Scientist: The target is an HTH cro/C1-type domain-containing protein: MNVPTDIQIINDAEGNPAFVVIPYSQYVAQKLEPELIPHEVVSRIVNGATPIRAWREHLNLTQDDVAKRLGISQPAFAQQESVAKPRRATREKIAAAFGIHADQLEL

The starting binder is a nanobody: EVQLVESGGGLVQPGGSLRLSCAASRFNSTILWEYWVRQAPGKGLEWVSEIKQDGSTIKYPDSVKGRFTISRDNAKNTLYLQMNSLRPEDTAVYYCAAFFVYYDSDGRPKNKIYRGQGTLVTVSS

A model of the two together, with the target as the first chain:
């Protein structure tokens, strides 16, 4: 998990985030890299892998490795991995186990 | 967003040729890679061609190399797949797909893949 530096969030009157203030160089670097899906992962998806399987294989993790990180059995993870369009809650949990952003598991 | 519409499928005899088209439209998006994939009855997806947006990389698996040619007409924003020397095992629904980048409301880049609805190619003796 990356902890951003030099980021300020300004909320609106209701307490919702309205603005983010970051250095321009950080903004440019962030726009170009952190939430993009590597082409290697995309190639696996194009060849029929689910997003979760594509990322797991790209990261060189076994199903058992990920199941241990999630605190579930390997067969339970295998079932979750087989889903073509995982729900948001599932994407968030598995993205954390992969060390990626949940948006990188969104089709 | 990107939308893709395939056309040009049909019935063709072995040894014949067919040209598939994929018309692309996009809104606030830049295509990075385009693909043709196919799904034979009862089978999983099989990649059959890819092309990088700038034309610098074009690849095929051995199963179609030398018979299929991917190309792009930038003026028409259309992707093509020329299929020659067709065999019964080429029978499948053929999809085009695009890997693209777009910017969310916060100006952050995101990328996605979209696959069209497909066009059926039947190769029968």
């Amino acid at each position: 998990m990356n902890v951003p530096t030099d980021i300020q969030i300004i909320n609106d009157a209701e307490g919702n985030p309205a603005f983010v203030v970051i250095p321009y160089s950080q903004y440019v670097a962030q726009k170009l890299e952190p939430e993009l899906i590597p082409h290697e992962v995309v190639s696996r998806i194009v060849n029929g892998a689910t997003p979760i399987r594509a990322w797991r294989e790209h990261l060189n993790l076994t199903q058992d490795d990920v199941a241990k990180r999630l605190g579930i059995s390997q067969p339970a993870f295998a079932q979750q991995e087989s889903v073509a369009k995982p729900r948001r809650a599932t994407r968030e949990k598995i993205a954390a186990a992969f060390g990626i952003h949940a948006d990188q598991l969104e089709l | 967003e990107v939308q893709l519409v395939e056309s040009g499928g049909g019935l063709v005899q072995p040894g014949g040729s067919l040209r598939l088209s994929c018309a692309a439209s996009r809104f606030n998006s830049t295509i990075l890679w385009e693909y043709w994939v196919r799904q034979a009855p009862g089978k999983g997806l099989e990649w059959v061609s890819e092309i990088k947006q700038d034309g610098s990389t074009i690849k095929y698996p051995d199963s179609v190399k030398g018979r299929f040619t991917i190309s792009r007409d930038n003026a028409k924003n259309t992707l093509y797949l020329q299929m020659n020397s067709l065999r019964p095992e080429d029978t499948a629904v053929y999809y085009c797909a695009a890997f693209f980048v777009y910017y969310d409301s916060d100006g952050r880049p995101k990328n996605k893949i979209y696959r069209g609805q497909g066009t059926l190619v039947t190769v029968s003796s």

Where do they meet?

Colleague: Around a helical patch of the target. Numbering each chain sequentially, binder W33, Y35, V37, F99 and I113 cover target H39, V42, I45 and V46. Binder W47 makes a backbone hydrogen bond to target N47, and N111 meets target loop residues L36 and I37. All structures and outcomes here are computed, with no experiment behind them.

Scientist: So if I introduce T30I+Y35W+K110R, does binding go down?

Colleague: No, it is predicted to go up, and this becomes the working design. In CDR1, I30 rests against target Y24, S25 and V28, where threonine had no lasting contact. W35 still covers V42 and V46 but gives up tyrosine's hydrogen bond to H39. In CDR3, R110 forms a salt bridge with target E106, where lysine only grazed the surface. Any of the three could be responsible.

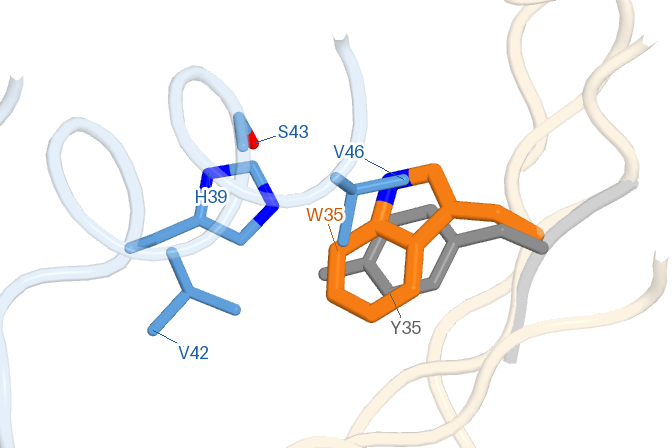
Y35W, with the old binder overlaid on the new pose: old side chain gray, new orange, and target H39, V42, S43 and V46 blue. Only one of the repeated predictions is pictured each time, with dashes for its possible hydrogen bonds; a bond that most other predictions lack is treated as absent in the text.

Scientist: Is binding enhanced by the R108H variant?

Colleague: No, predicted binding is essentially unaltered. Neither side chain at this CDR3 position holds a contact with the target, and R108 stays.

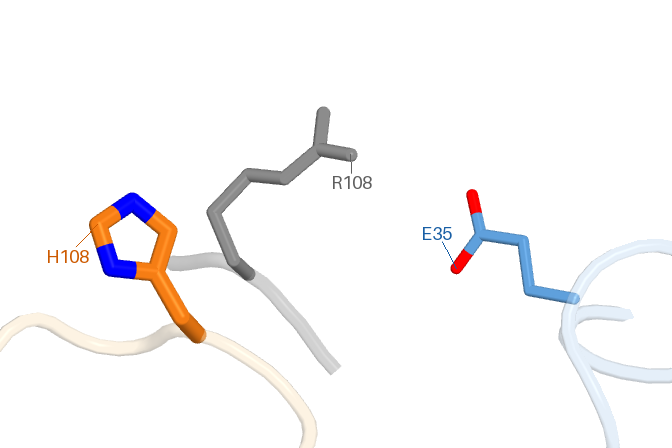
R108H with target E35.

Scientist: Should I expect E50Y+I113L to boost binding?

Colleague: No, expect a steep decline. In the working design, CDR2's E50 hydrogen-bonds to target H39, and CDR3's I113 lies against V42 and I45. The variant cannot be placed reliably, so contacts cannot apportion the blame. Neither substitution is kept.

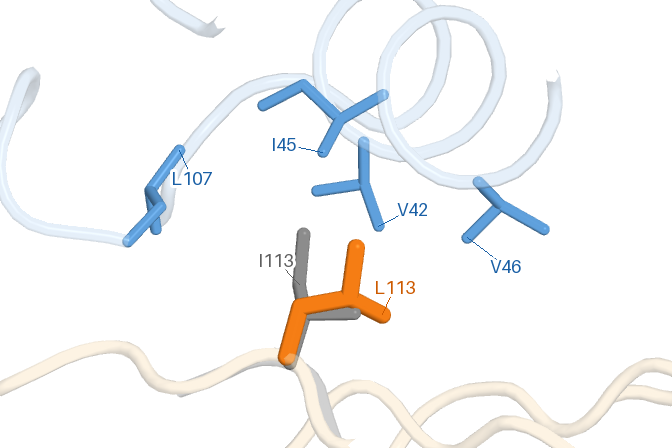
I113L overlaid on the earlier pose, with target V42, I45, V46 and L107.

Scientist: Does Y103D+N111Y bind less well than the working design?

Colleague: No, about as well in the prediction. In CDR3, D103 turns a glancing contact into a salt bridge with target K31, while Y111 reaches target L32 and L36 as well as I37. The extra contacts bring no net benefit, so the working design stands.

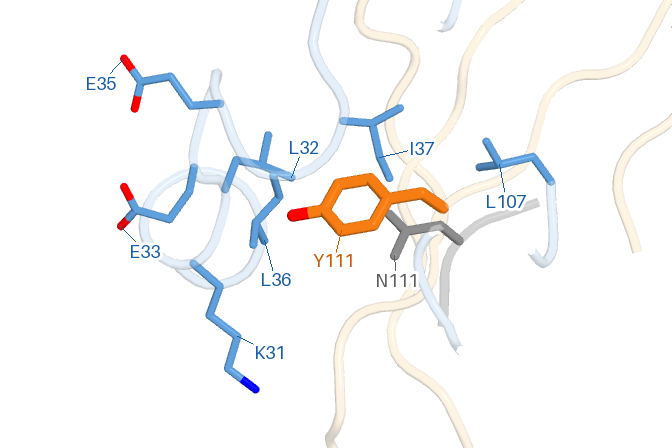
N111Y with target residues including L32, L36 and I37.

Scientist: Tell me whether E50Q gains or loses affinity.

Colleague: It loses predicted affinity, so E50 stays. Glutamine only brushes target H39, where glutamate made a hydrogen bond. The two are similar in size, which suggests that negative charge helps beside this histidine.

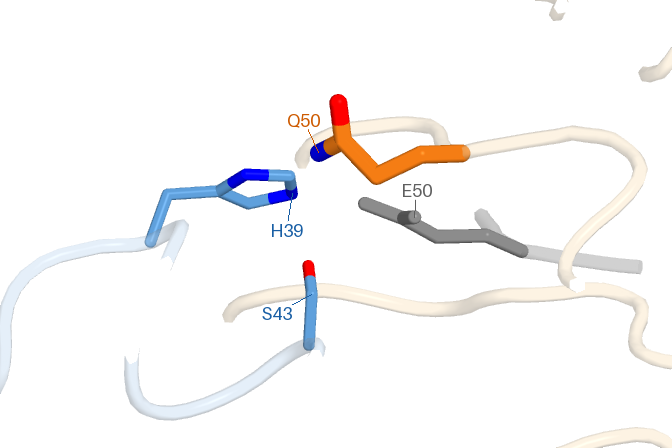
E50Q with target H39 and S43.

Scientist: Good or bad for binding: I113M?

Colleague: Bad, by prediction, and it is dropped. Branched isoleucine may fit target V42 and I45 better than flexible methionine, but the variant has no dependable pose to check that against.

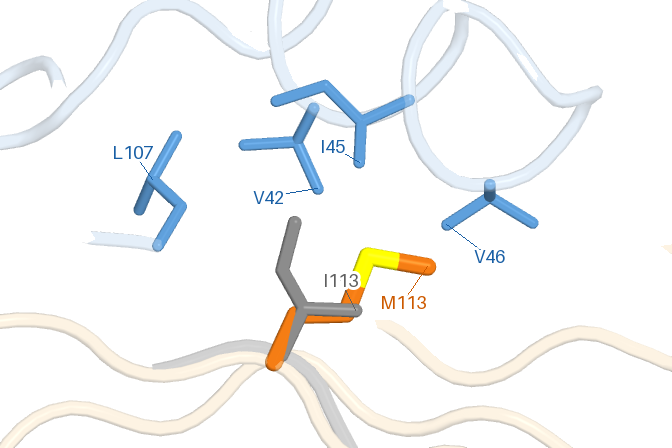
I113M overlaid on the earlier pose, with target V42, I45, V46 and L107.

Scientist: If I introduce I30N+N111I, does binding go down?

Colleague: Yes, predicted binding drops sharply, and neither is kept. Asparagine puts a polar group where I30 met target Y24, S25 and V28, and isoleucine removes the amide beside target I37. Either could hurt, and the variant's placement is too uncertain to say which.

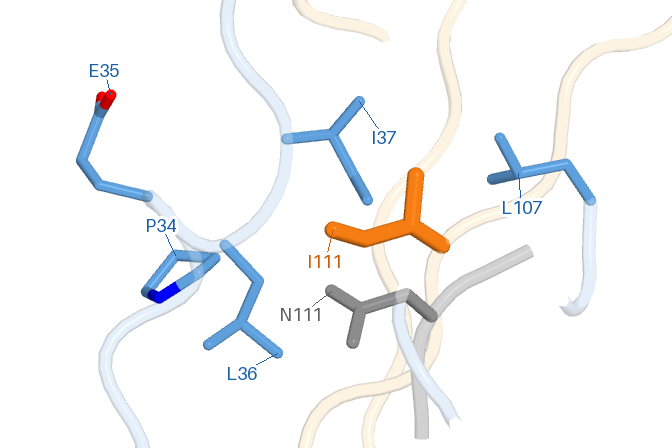
N111I with target P34, E35, L36, I37 and L107.

Scientist: Is binding enhanced by I113L alone?

Colleague: No, it is predicted to be diminished, so I113 stays. Leucine still touches target V42 and I45 and adds V46, but binder R110 loses its salt bridge to E106. Since methionine also falls short, shape seems to matter here beyond hydrophobicity.

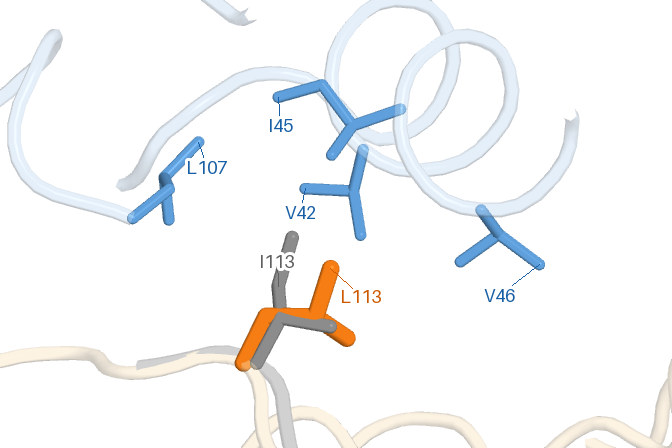
I113L with target V42, I45, V46 and L107.

Scientist: Should I expect F99W to boost binding?

Colleague: Yes, a boost is predicted, and W99 joins the working design. Phenylalanine at this CDR3 position touched target I37 and V42; tryptophan also spans L36 and H39. Binder R110 gains contact with target D103, and N111 hydrogen-bonds to the E35 backbone. E50's bond to H39 is lost, but the larger ring's coverage plausibly outweighs that.

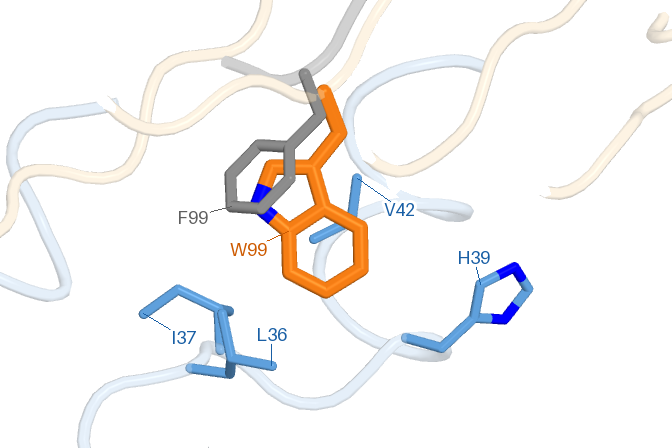
F99W with target L36, I37, H39 and V42.

Scientist: Does W33E bind less well than the working design?

Colleague: Yes, far less well in the prediction, so W33 stays. This CDR1 ring lay against target H39. Glutamate hydrogen-bonds there instead, and E50 regains its own bond, but binder W99 loses target L36 and I37, and P109 loses E35. Hydrogen bonds apparently cannot replace the ring's bulk.

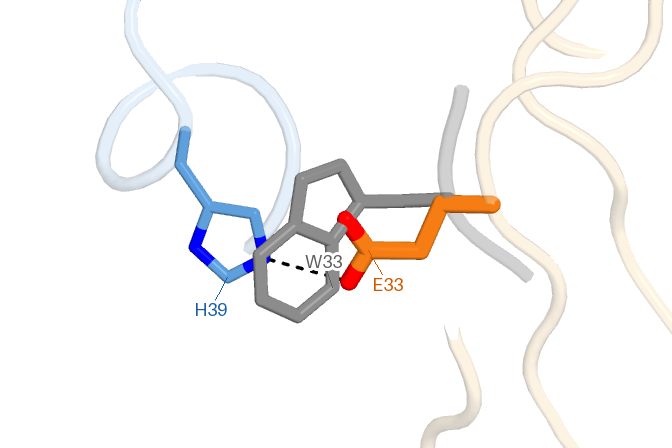
W33E with target H39.

Scientist: Tell me whether Q53W+N111Q gains or loses affinity.

Colleague: It gains predicted affinity, and both carry forward. In CDR2, W53 settles on target S25 and Q26, where glutamine hardly reached S25. The longer Q111 keeps the bond to the target's E35 backbone, adds one to the I37 backbone, and leans on L36 and I37. E50's bond to H39 returns, while binder W47, A97 and W99 lose packing against N47, V46 and H39, respectively. The two substitutions' contributions cannot be separated.

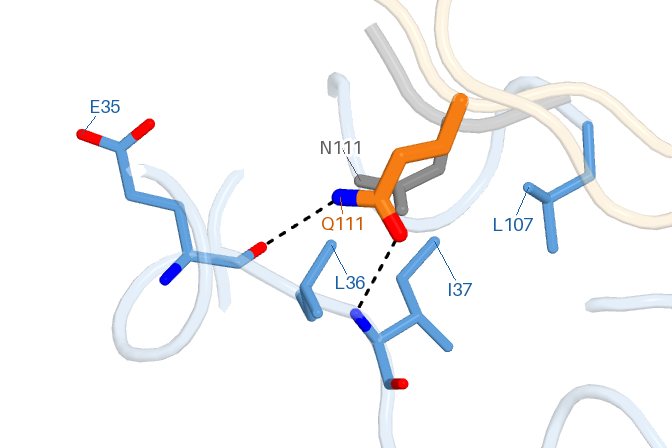
N111Q with target E35, L36, I37 and L107.

Scientist: Good or bad for binding: W35Y+W99L+P109R?

Colleague: Very bad, as modelled, and none is kept. Y35 recovers its hydrogen bond to target H39, but L99 retains only V42, losing L36 and I37. In CDR3, R109 meets target Q30 and L36, where proline met L32. The binder shifts, and despite new contacts through Y103 and R110, I30 leaves target Y24 and S25, and W53 leaves S25. Shrinking both tryptophans may be costly, though so may losing a rigid proline.

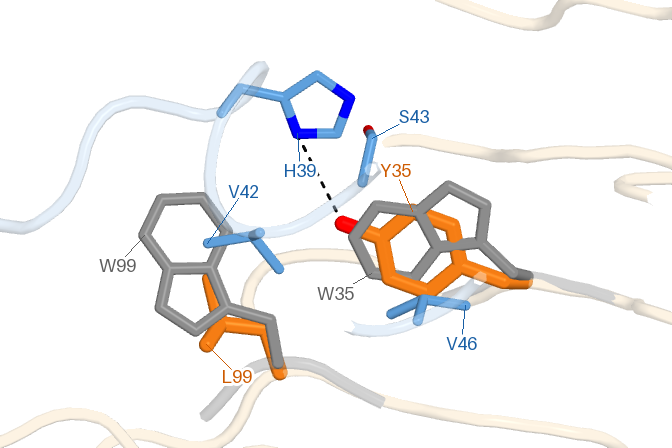
W35Y+W99L, with the old binder overlaid on the new pose, beside target H39, V42, S43 and V46.

Scientist: So if I introduce Q111V+K112Y, does binding go down?

Colleague: Yes, computed binding falls a long way, so the working design stands. Valine's side chain cannot make glutamine's hydrogen bonds and only skims target L36 and L107. Next door, Y112 loses lysine's contact with L107. Binder W99 also loses L36, and contacts regained by A97 and R110 evidently do not compensate.

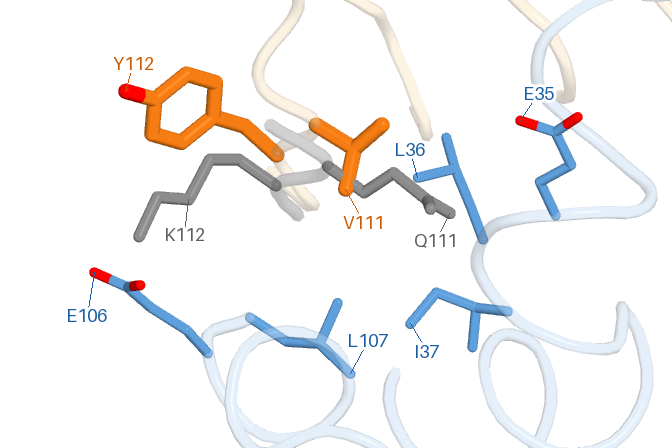
Q111V+K112Y with target E35, L36, I37, E106 and L107.

Scientist: Is binding enhanced by Q111R?

Colleague: No, it is greatly diminished in the prediction, and Q111 stays. Arginine loses the bonds to the target backbone and scarcely meets L36 and I37. The binder moves, gaining contacts with target V46 and I7 but pulling I30 off Y24 and S25, and W53 off S25. A long, charged side chain probably fits this spot poorly.

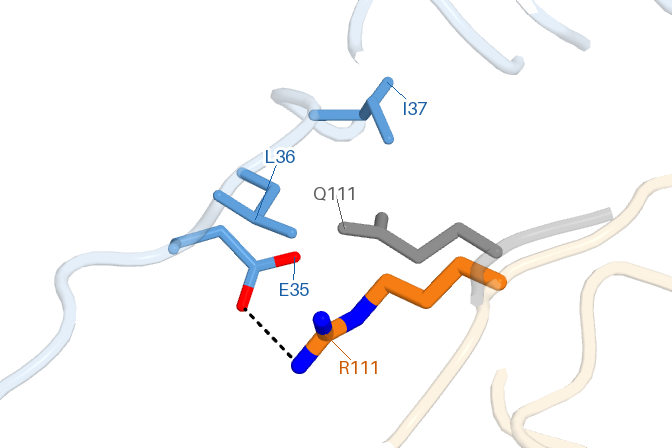
Q111R, with the old binder overlaid on the new pose, beside target E35, L36 and I37.

Scientist: Should I expect L32Y in the binder to boost binding?

Colleague: Yes, a boost is expected, and Y32 enters the working design. Leucine at this CDR1 position only grazed target A29 and L36. Tyrosine sits against both and against E33, to which it also hydrogen-bonds. A ring with a polar tip seems suited to this mixed surface. Binder W53 trades target S25 for A29, W35 gains H39, and A97 regains V46.

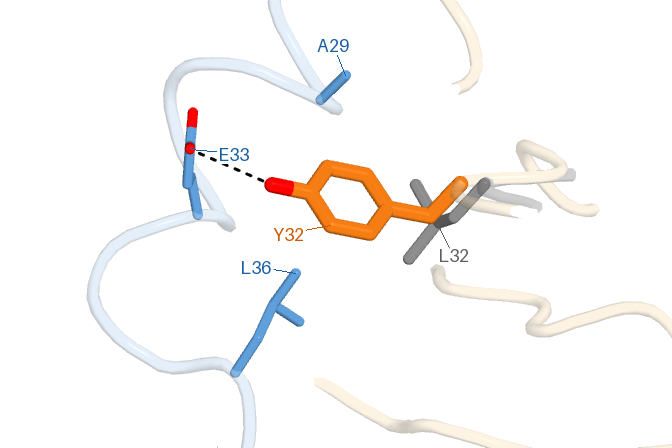
L32Y with target A29, E33 and L36.

Scientist: Does P109I bind less well than the working design?

Colleague: No, it is predicted to bind about as well, and P109 stays. Isoleucine touches target E35 instead of L32. Binder I30 trades target S25 and V28 for L32, Y32 gains V28, W53 gains Y24, and E50 loses its bond to H39. The changes appear to cancel.

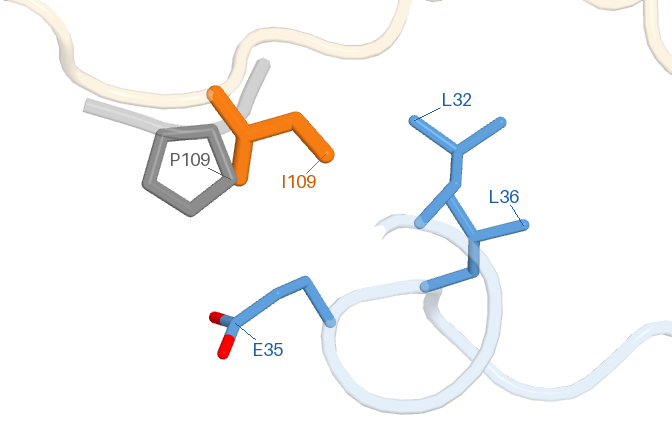
P109I with target L32, E35 and L36.

Scientist: Which design is best overall?

Colleague: The one carrying T30I+L32Y+Y35W+Q53W+F99W+K110R+N111Q. Its interface is confidently modelled, and it is predicted to bind far better than the start: EVQLVESGGGLVQPGGSLRLSCAASRFNSIIYWEWWVRQAPGKGLEWVSEIKWDGSTIKYPDSVKGRFTISRDNAKNTLYLQMNSLRPEDTAVYYCAAWFVYYDSDGRPRQKIYRGQGTLVTVSS

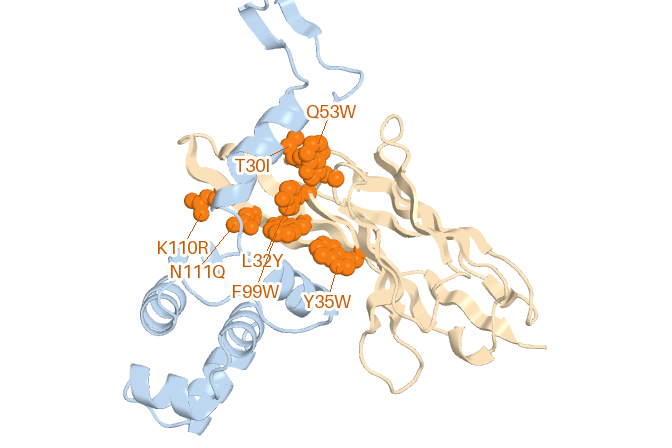
The final complex, with the target pale blue, the binder pale orange and the substituted side chains as orange spheres.

Scientist: What does this target want from a binder?

Colleague: The predictions favor large aromatics over target L36, H39, V42 and V46, supplied by binder W33, W35 and W99. They also favor isoleucine at 113 against target V42 and I45, glutamate at 50 beside H39, and tyrosine at 32 reaching E33. At 111 they favor glutamine, whose neutral amide bonds to the target's I37 backbone.

Around that core, binder I30 and W53 cover the target's helical stretch from S25 to A29, and positively charged R108, R110 and K112 pair with the acidic patch of D103 and E106. The individual value of I30, W35, W53 and R110 is less certain, since each arrives alongside other substitutions, and positions 108 and 109 each tolerate the lone substitution tried there.

The predictions argue against glutamate at 33, glutamine at 50, arginine at 111, and even leucine or methionine at 113. They also caution against giving up broad aromatic contact just to gain a hydrogen bond.